Interviewer: The binder covers a patch of strands and an adjoining loop on an OB domain-containing protein from Methanomassiliicoccales.

The target sequence is: MNFTIKEAPGIGVEMANVKKIVDLKDREEVTMEVEVVKIFAPREFIRKDGRPGKVRNIMVKDDTGDCRLALWDDDTDLIERLGITVGSRLRCQDCYVKQTDYGTDVGKGKKGSIALI

The starting minibinder, 74 residues long, is: MVEEFYEKIIRLLGDDLTSEVREFIERKVKEYKGENEEVNVIFNIKFYISRKNKKLSESQKEQLYDLIDEVMNQ

Folding the sequences together gives this model.
Amino acid sequence: MNFTIKEAPGIGVEMANVKKIVDLKDREEVTMEVEVVKIFAPREFIRKDGRPGKVRNIMVKDDTGDCRLALWDDDTDLIERLGITVGSRLRCQDCYVKQTDYGTDVGKGKKGSIALI
Amino acid sequence: MVEEFYEKIIRLLGDDLTSEVREFIERKVKEYKGENEEVNVIFNIKFYISRKNKKLSESQKEQLYDLIDEVMNQ
């Protein structure tokens, strides 16, 4: 088959390798595509060494479940910089997973990126 | 924050919570320590309900998200 029916604009075909929230595994780096359900206000805290910190929690979902996406420090501004609102769809690439018996947390990390799709 | 969340969860879900889930929630509300843990406790409770309780209706899921938003953004 010549894939003739798939006239891909550019080279986007390999971009389909996305995990569902139900398939996320603890301590794994993943790419996921999700919808924003709730955006919480950033919260400030003081680290043990006295330096200020900031965190912002976002609830996101796909057709298999939901999880918490945590943005830290300068990344808390991504919401405004990218124009993210409730209902926005996001591609979270190379983000890290932390899973407990009770739920799944995902963080952007240094290697991760978040983009509107 | 956590005790208000607990009272609202019980009002919202009441009889739809299994005894296992109720006991988990009560334990987490009693054992949490310090303001730094309140947000984590609330999300842990939410995710435990989602995983261990009988499936919530879509309306109940939406109300649960709204409840979390309400207590966290006071």

How do they meet?

Designer: Binder helices 3 and 4 lie across the target's strands, where nonpolar F40 and M59 sit among charged K38, R43, D66 and R68. Helices 2 and 3 reach the target loop bearing D101 and Y102. All structures and outcomes here are computed, and none is confirmed by experiment.

Interviewer: The first step changes the binder by Y48H+M72Q. Does predicted binding go down?

Designer: Yes, it goes down, so the start remains the running best. Binder Y48 in helix 3 rests against target Y102, and binder M72 in helix 4 against target F40. More polar replacements may suit those rings less well, but the variant has no reliable placement to confirm that.

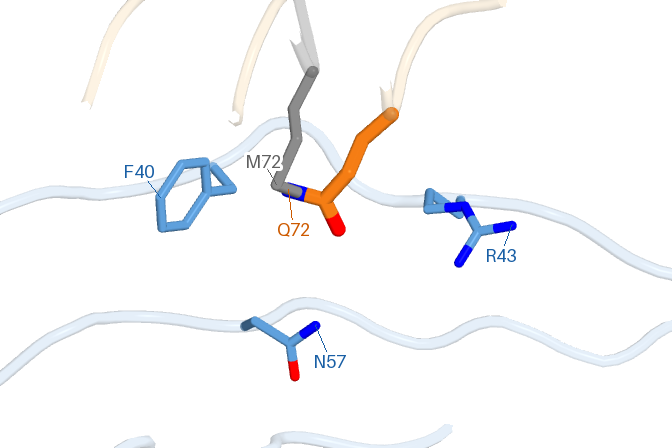
M72Q near target F40, R43 and N57, with the old side chain gray, the new one orange and target residues blue. Each close-up shows one of several predicted models, with close polar atoms joined by dashes; the discussion ignores those that don't recur across predictions.

Interviewer: With K46F+Y65F+M72L, should we expect the binder to improve?

Designer: Yes, a large improvement is expected, and this becomes the running best. In helix 3, binder position 46 trades a salt bridge with target D66 for packing against target F40 and M59. In helix 4, binder F65 loses the tyrosine's hydrogen bond to target D66 but still covers target V37, K38 and M59, while binder L72 only grazes target F40 and R43.

The binder also shifts: its F47 reaches target F40, its F24 reaches target D101, and its N44 replaces its N40 in hydrogen bonding to target R68. Binder F43 leaves target M59 and R68. Better burial of the nonpolar patch plausibly explains the gain, though no single change can be credited.

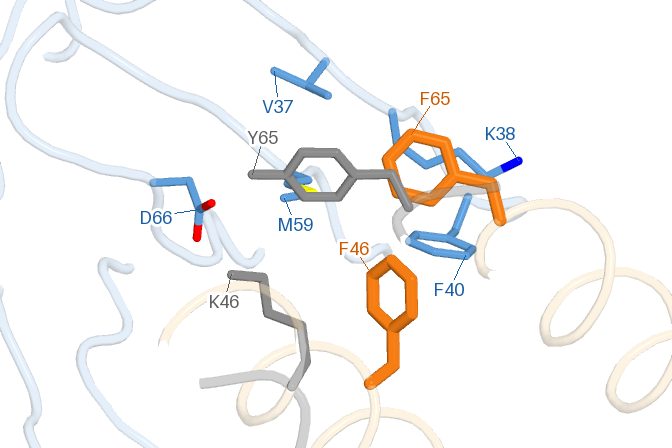
Y65F and K46F with target V37, K38, F40, M59 and D66.

Interviewer: True or false: F24M+K28L+I68L is predicted to bind less tightly than the running best.

Designer: True, by a wide margin. In helix 2, binder M24 and L28 still touch target Y102, but both lose target D101, with which the lysine forms a salt bridge. Binder L68 stays on target F40, yet the binder shifts and its F46 and F47 leave that ring. Either loss could contribute.

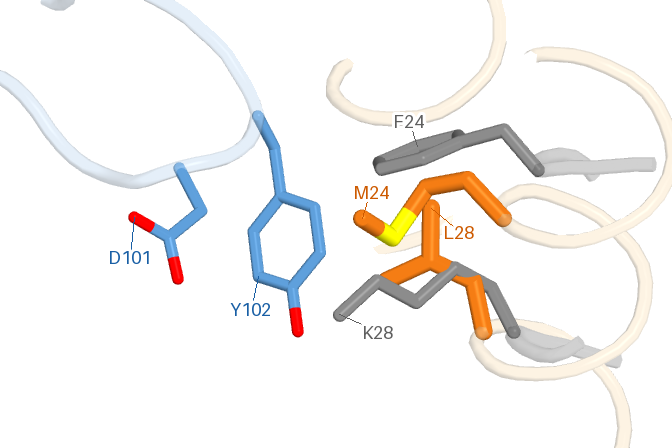
F24M and K28L beside target D101 and Y102.

Interviewer: Does F24I+F47L+Y48F reduce the binder's hold on the target?

Designer: Yes, the predicted hold is greatly reduced, with no dependable bound structure. In the running best, binder F47 sits centrally against target F40, N57, M59, C67 and R68, while binder F24 and Y48 meet target Y102. Smaller side chains at 24 and 47 may leave those surfaces poorly covered.

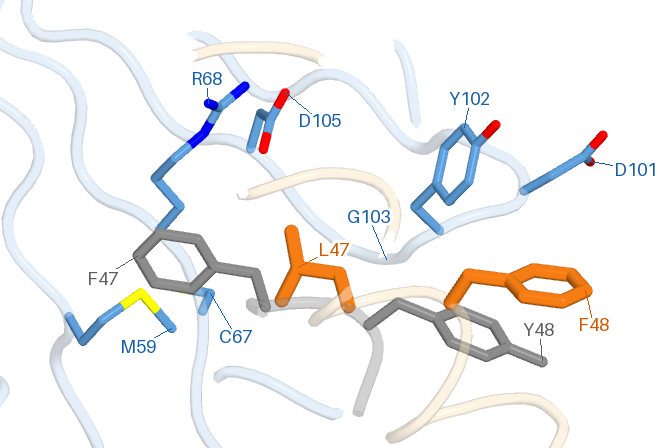
F47L and Y48F with target residues including M59, C67, R68 and Y102.

Interviewer: A quick check on V39L+F47L+S50D: gain, loss or wash?

Designer: A large predicted loss, and the new contacts are uncertain. All three changes are in helix 3, where binder V39 meets target R43 and binder S50 skims target M59 and D66. The central ring at 47 goes again, and an aspartate at 50 might repel target D66.

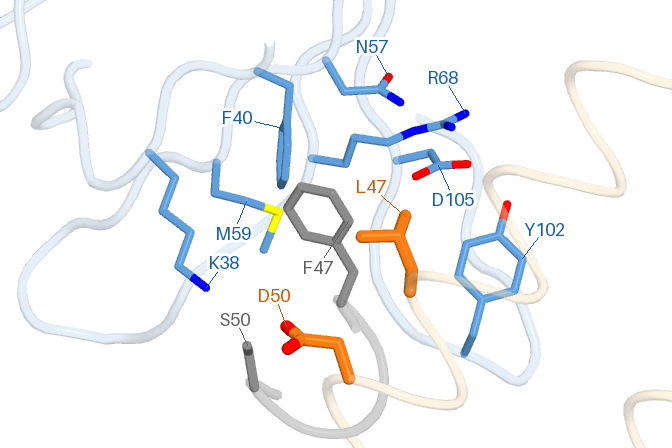
F47L and S50D with target residues including F40, N57, M59 and R68.

Interviewer: Is K28L+R51H+D69N worth synthesizing for tighter binding?

Designer: No, it is predicted to bind far worse and cannot be placed with confidence. Each original residue makes a salt bridge: binder K28 with target D101, binder R51 with target D105, and binder D69 with target K38. The largely neutral replacements presumably give up all that charge pairing.

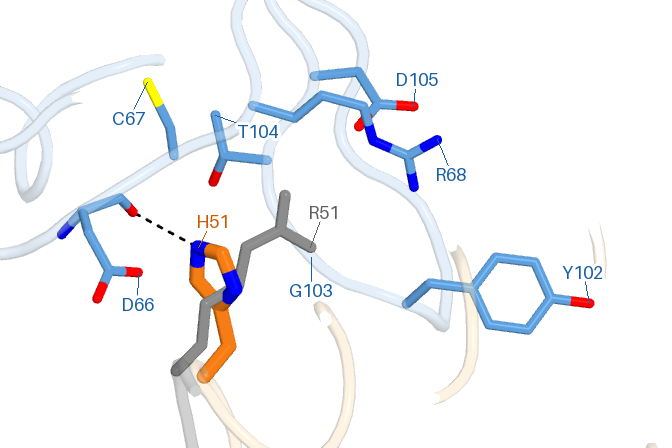
R51H with target residues including R68, Y102, T104 and D105.

Interviewer: After T18S+N44D+F65Y, does binding go down?

Designer: Yes, predicted binding falls sharply, leaving no trustworthy pose. Binder T18, in a loop, has no lasting target contact. Binder N44 hydrogen bonds to target R68 and touches target Y102, and binder F65 covers target V37, K38 and M59. The added charge or hydroxyl may be costly to bury.

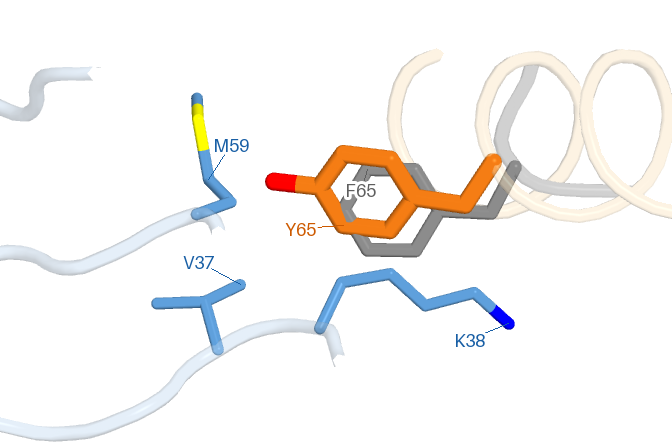
F65Y beside target V37, K38 and M59.

Interviewer: If the next step is I45L+F46L+S50Q, should we expect improvement?

Designer: No, expect a steep decline. Binder L45 and Q50 make fuller contact with target Y102 and M59 respectively. But binder L46 keeps only target F40, where phenylalanine spans F40 and M59, and binder D69 loses its salt bridge to target K38. The extra packing apparently cannot make up for those losses.

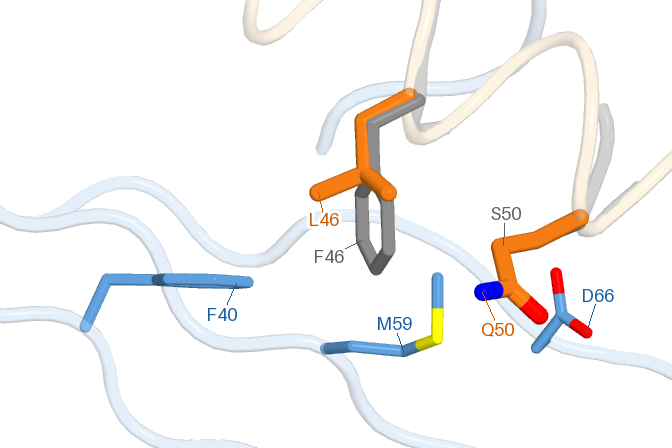
F46L and S50Q with target F40, M59 and D66.

Interviewer: True or false: R51H+F65I+D69K binds less tightly in the prediction.

Designer: True, much less tightly, and its predicted placement is unreliable. Besides pairing with target D105, binder R51 hydrogen bonds to the backbone of target Y102 and T104, a reach histidine probably lacks. Binder I65 has no ring, and binder K69 would bring a positive charge toward target K38.

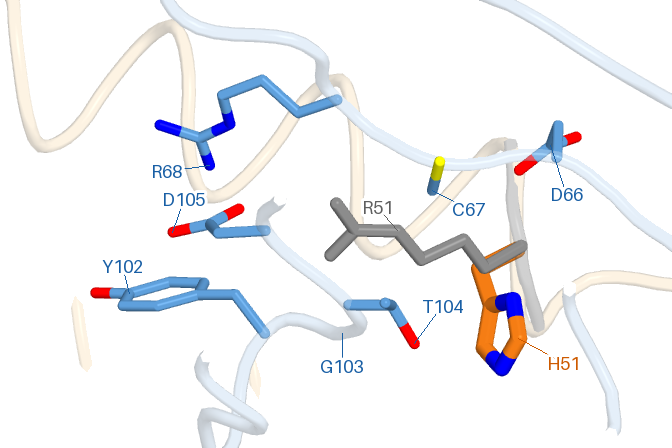
R51H shown with target Y102, G103, T104, D105 and nearby residues.

Interviewer: Does K55G+E62L loosen the hold?

Designer: No, the predicted hold becomes firmer, and both changes join the running best. Binder position 55 is in a loop and 62 is in helix 4. Neither touches the target consistently before or after, so the contacts do not explain the gain. Glycine might ease the turn between helices, but that is conjecture.

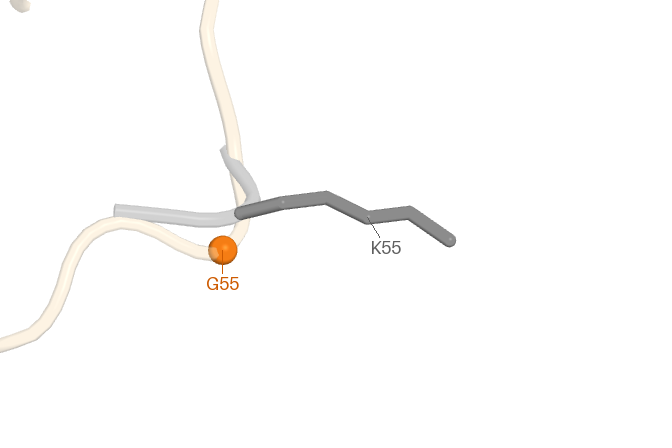
K55G, with no target residue close enough to be drawn.

Interviewer: F24Y+F65Y: gain, loss or wash?

Designer: A heavy predicted loss against the new running best, with no clear bound arrangement. Each change adds only a hydroxyl, to binder F24 against target D101 and Y102, and to binder F65 against target V37, K38 and M59. At least one site may lack room or a suitable partner for it.

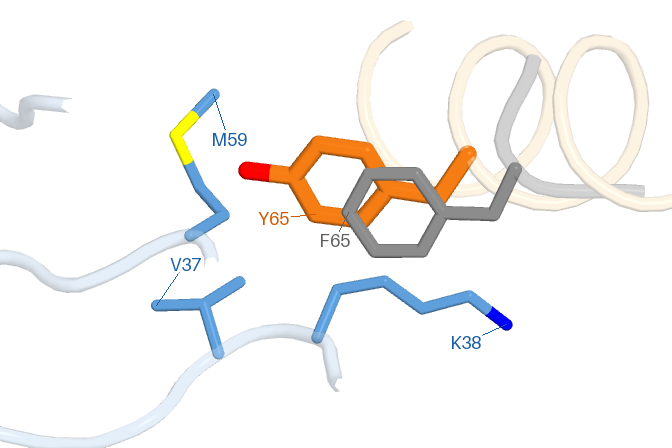
F65Y with target V37, K38 and M59.

Interviewer: Would Y48F+S50H+F65L be worth making for a tighter binder?

Designer: No, its computed binding is much weaker. Binder F48 keeps target Y102 and binder H50 settles against target M59, but binder L65 no longer reaches target V37. Binder F43 also loses target R43, and binder F47 loses target N57. Leucine may be too small at 65, though this step does not isolate it.

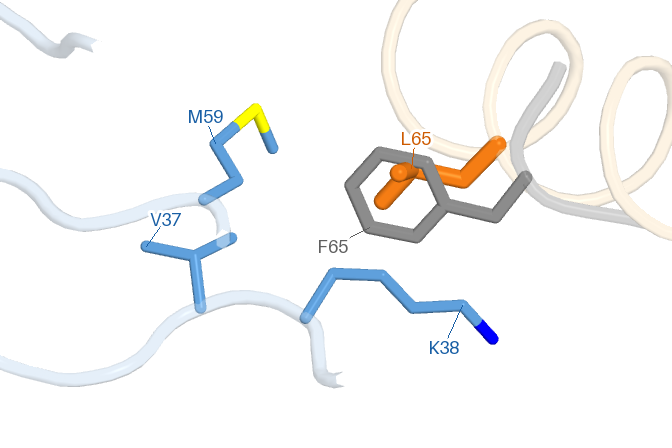
F65L beside target V37, K38 and M59.

Interviewer: Does binding drop after F24Y+N36E?

Designer: Yes, predicted binding drops a long way, and no convincing pose emerges. Binder N36 in helix 3 has no stable target contact, whereas binder F24 lies against target D101 and Y102. That makes the hydroxyl a suspect, but the new charge at 36 could matter too.

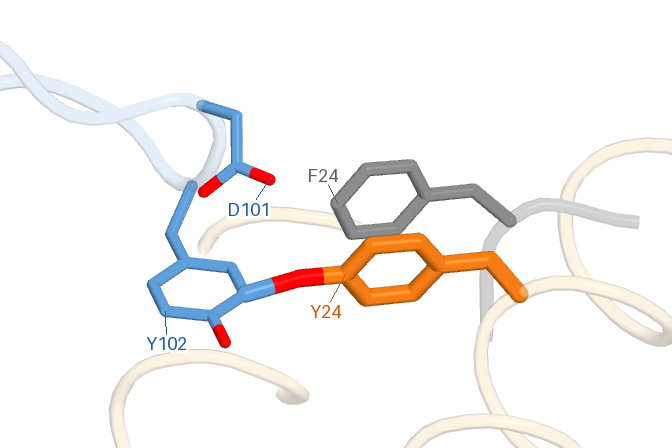
F24Y beside target D101 and Y102.

Interviewer: Should we expect F47Q+Y48F to improve things?

Designer: No, expect a large decline, with the new contacts unresolved. Glutamine puts a flexible polar group where binder F47 meets target F40, M59 and their neighbours, probably a poor exchange. Binder position 48 keeps a ring for target Y102, but its lost hydroxyl cannot be assumed harmless.

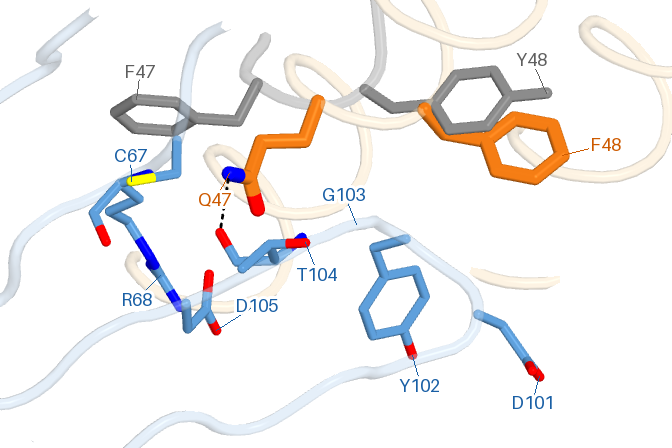
F47Q and Y48F with target residues including C67, R68 and Y102.

Interviewer: True or false: N36E+N44D+K52V should bind less tightly than the running best.

Designer: True, it is predicted to be far weaker and has no secure placement. Of these helix 3 residues, only binder N44 steadily engages the target, at R68 and Y102. Aspartate looks attractive beside an arginine, but nearby target D105 might repel it. All three changes also make the binder more negative.

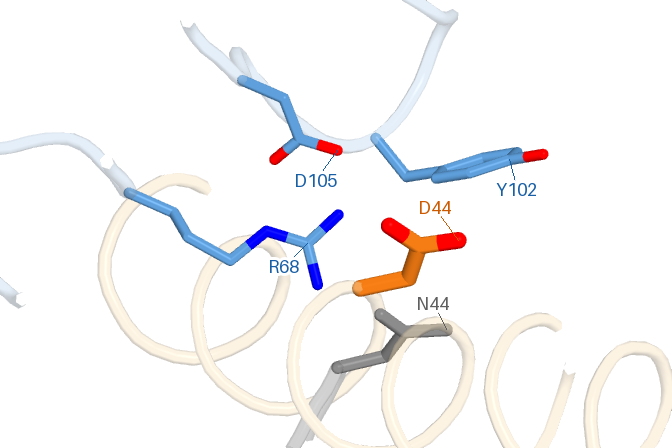
N44D with target R68, Y102 and D105.

Interviewer: Does N36E+V39I+F65Y reduce the hold?

Designer: Yes, the modelled hold is much reduced. Binder position 36 still makes no steady contact, and binder I39 keeps the valine's contact with target R43. Binder Y65 retains target K38 but loses V37 and M59, suggesting that the hydroxyl draws the ring off the nonpolar patch.

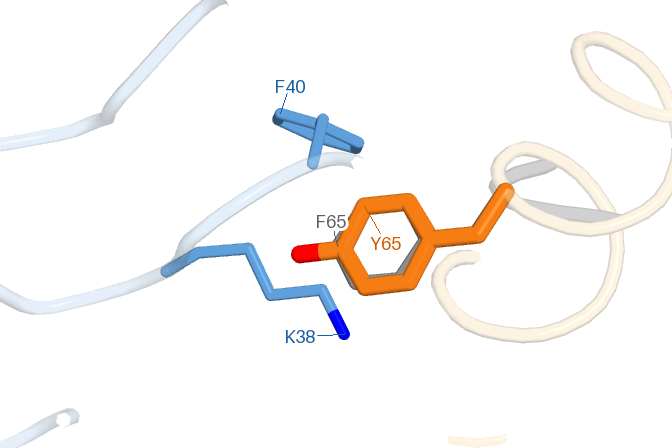
F65Y near target K38 and F40, with the old binder laid onto the new pose.

Interviewer: Which design is best overall?

Designer: The one carrying K46F+Y65F+M72L and K55G+E62L. It is predicted to bind far better than the start, and its interface is modelled with confidence.

Its sequence is: MVEEFYEKIIRLLGDDLTSEVREFIERKVKEYKGENEEVNVIFNIFFYISRKNKGLSESQKLQLFDLIDEVLNQ

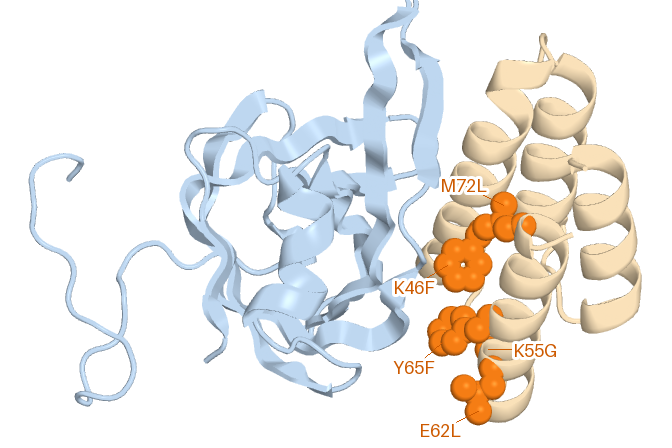
The whole final complex, with the target pale blue, the binder pale orange and side chains that differ from the start as orange spheres.

Interviewer: So what does this target want from a binder?

Designer: The predictions favor phenylalanines across the strands: binder F46 and F47 on target F40 and M59, binder F43 on target F40, R43 and N57, and binder F65 on target V37, K38 and M59. Binder V39 and I68 add aliphatic packing, while binder F24 and Y48 offer rings to target Y102.

Around that core, they favor matched polar partners: binder K28 for target D101, binder R51 for target D105 and the nearby backbone, binder D69 for target K38, and a neutral binder N44 for target R68. Binder G55 and L62 are favored as a pair, for no reason the contacts show.

They disfavor designs that replace the rings at binder 24, 46, 47 or 65 with nonaromatic side chains, add hydroxyls at 24 or 65, put aspartate at 44, or remove those salt bridges. Since every step combines changes, each preference at a single position remains an inference.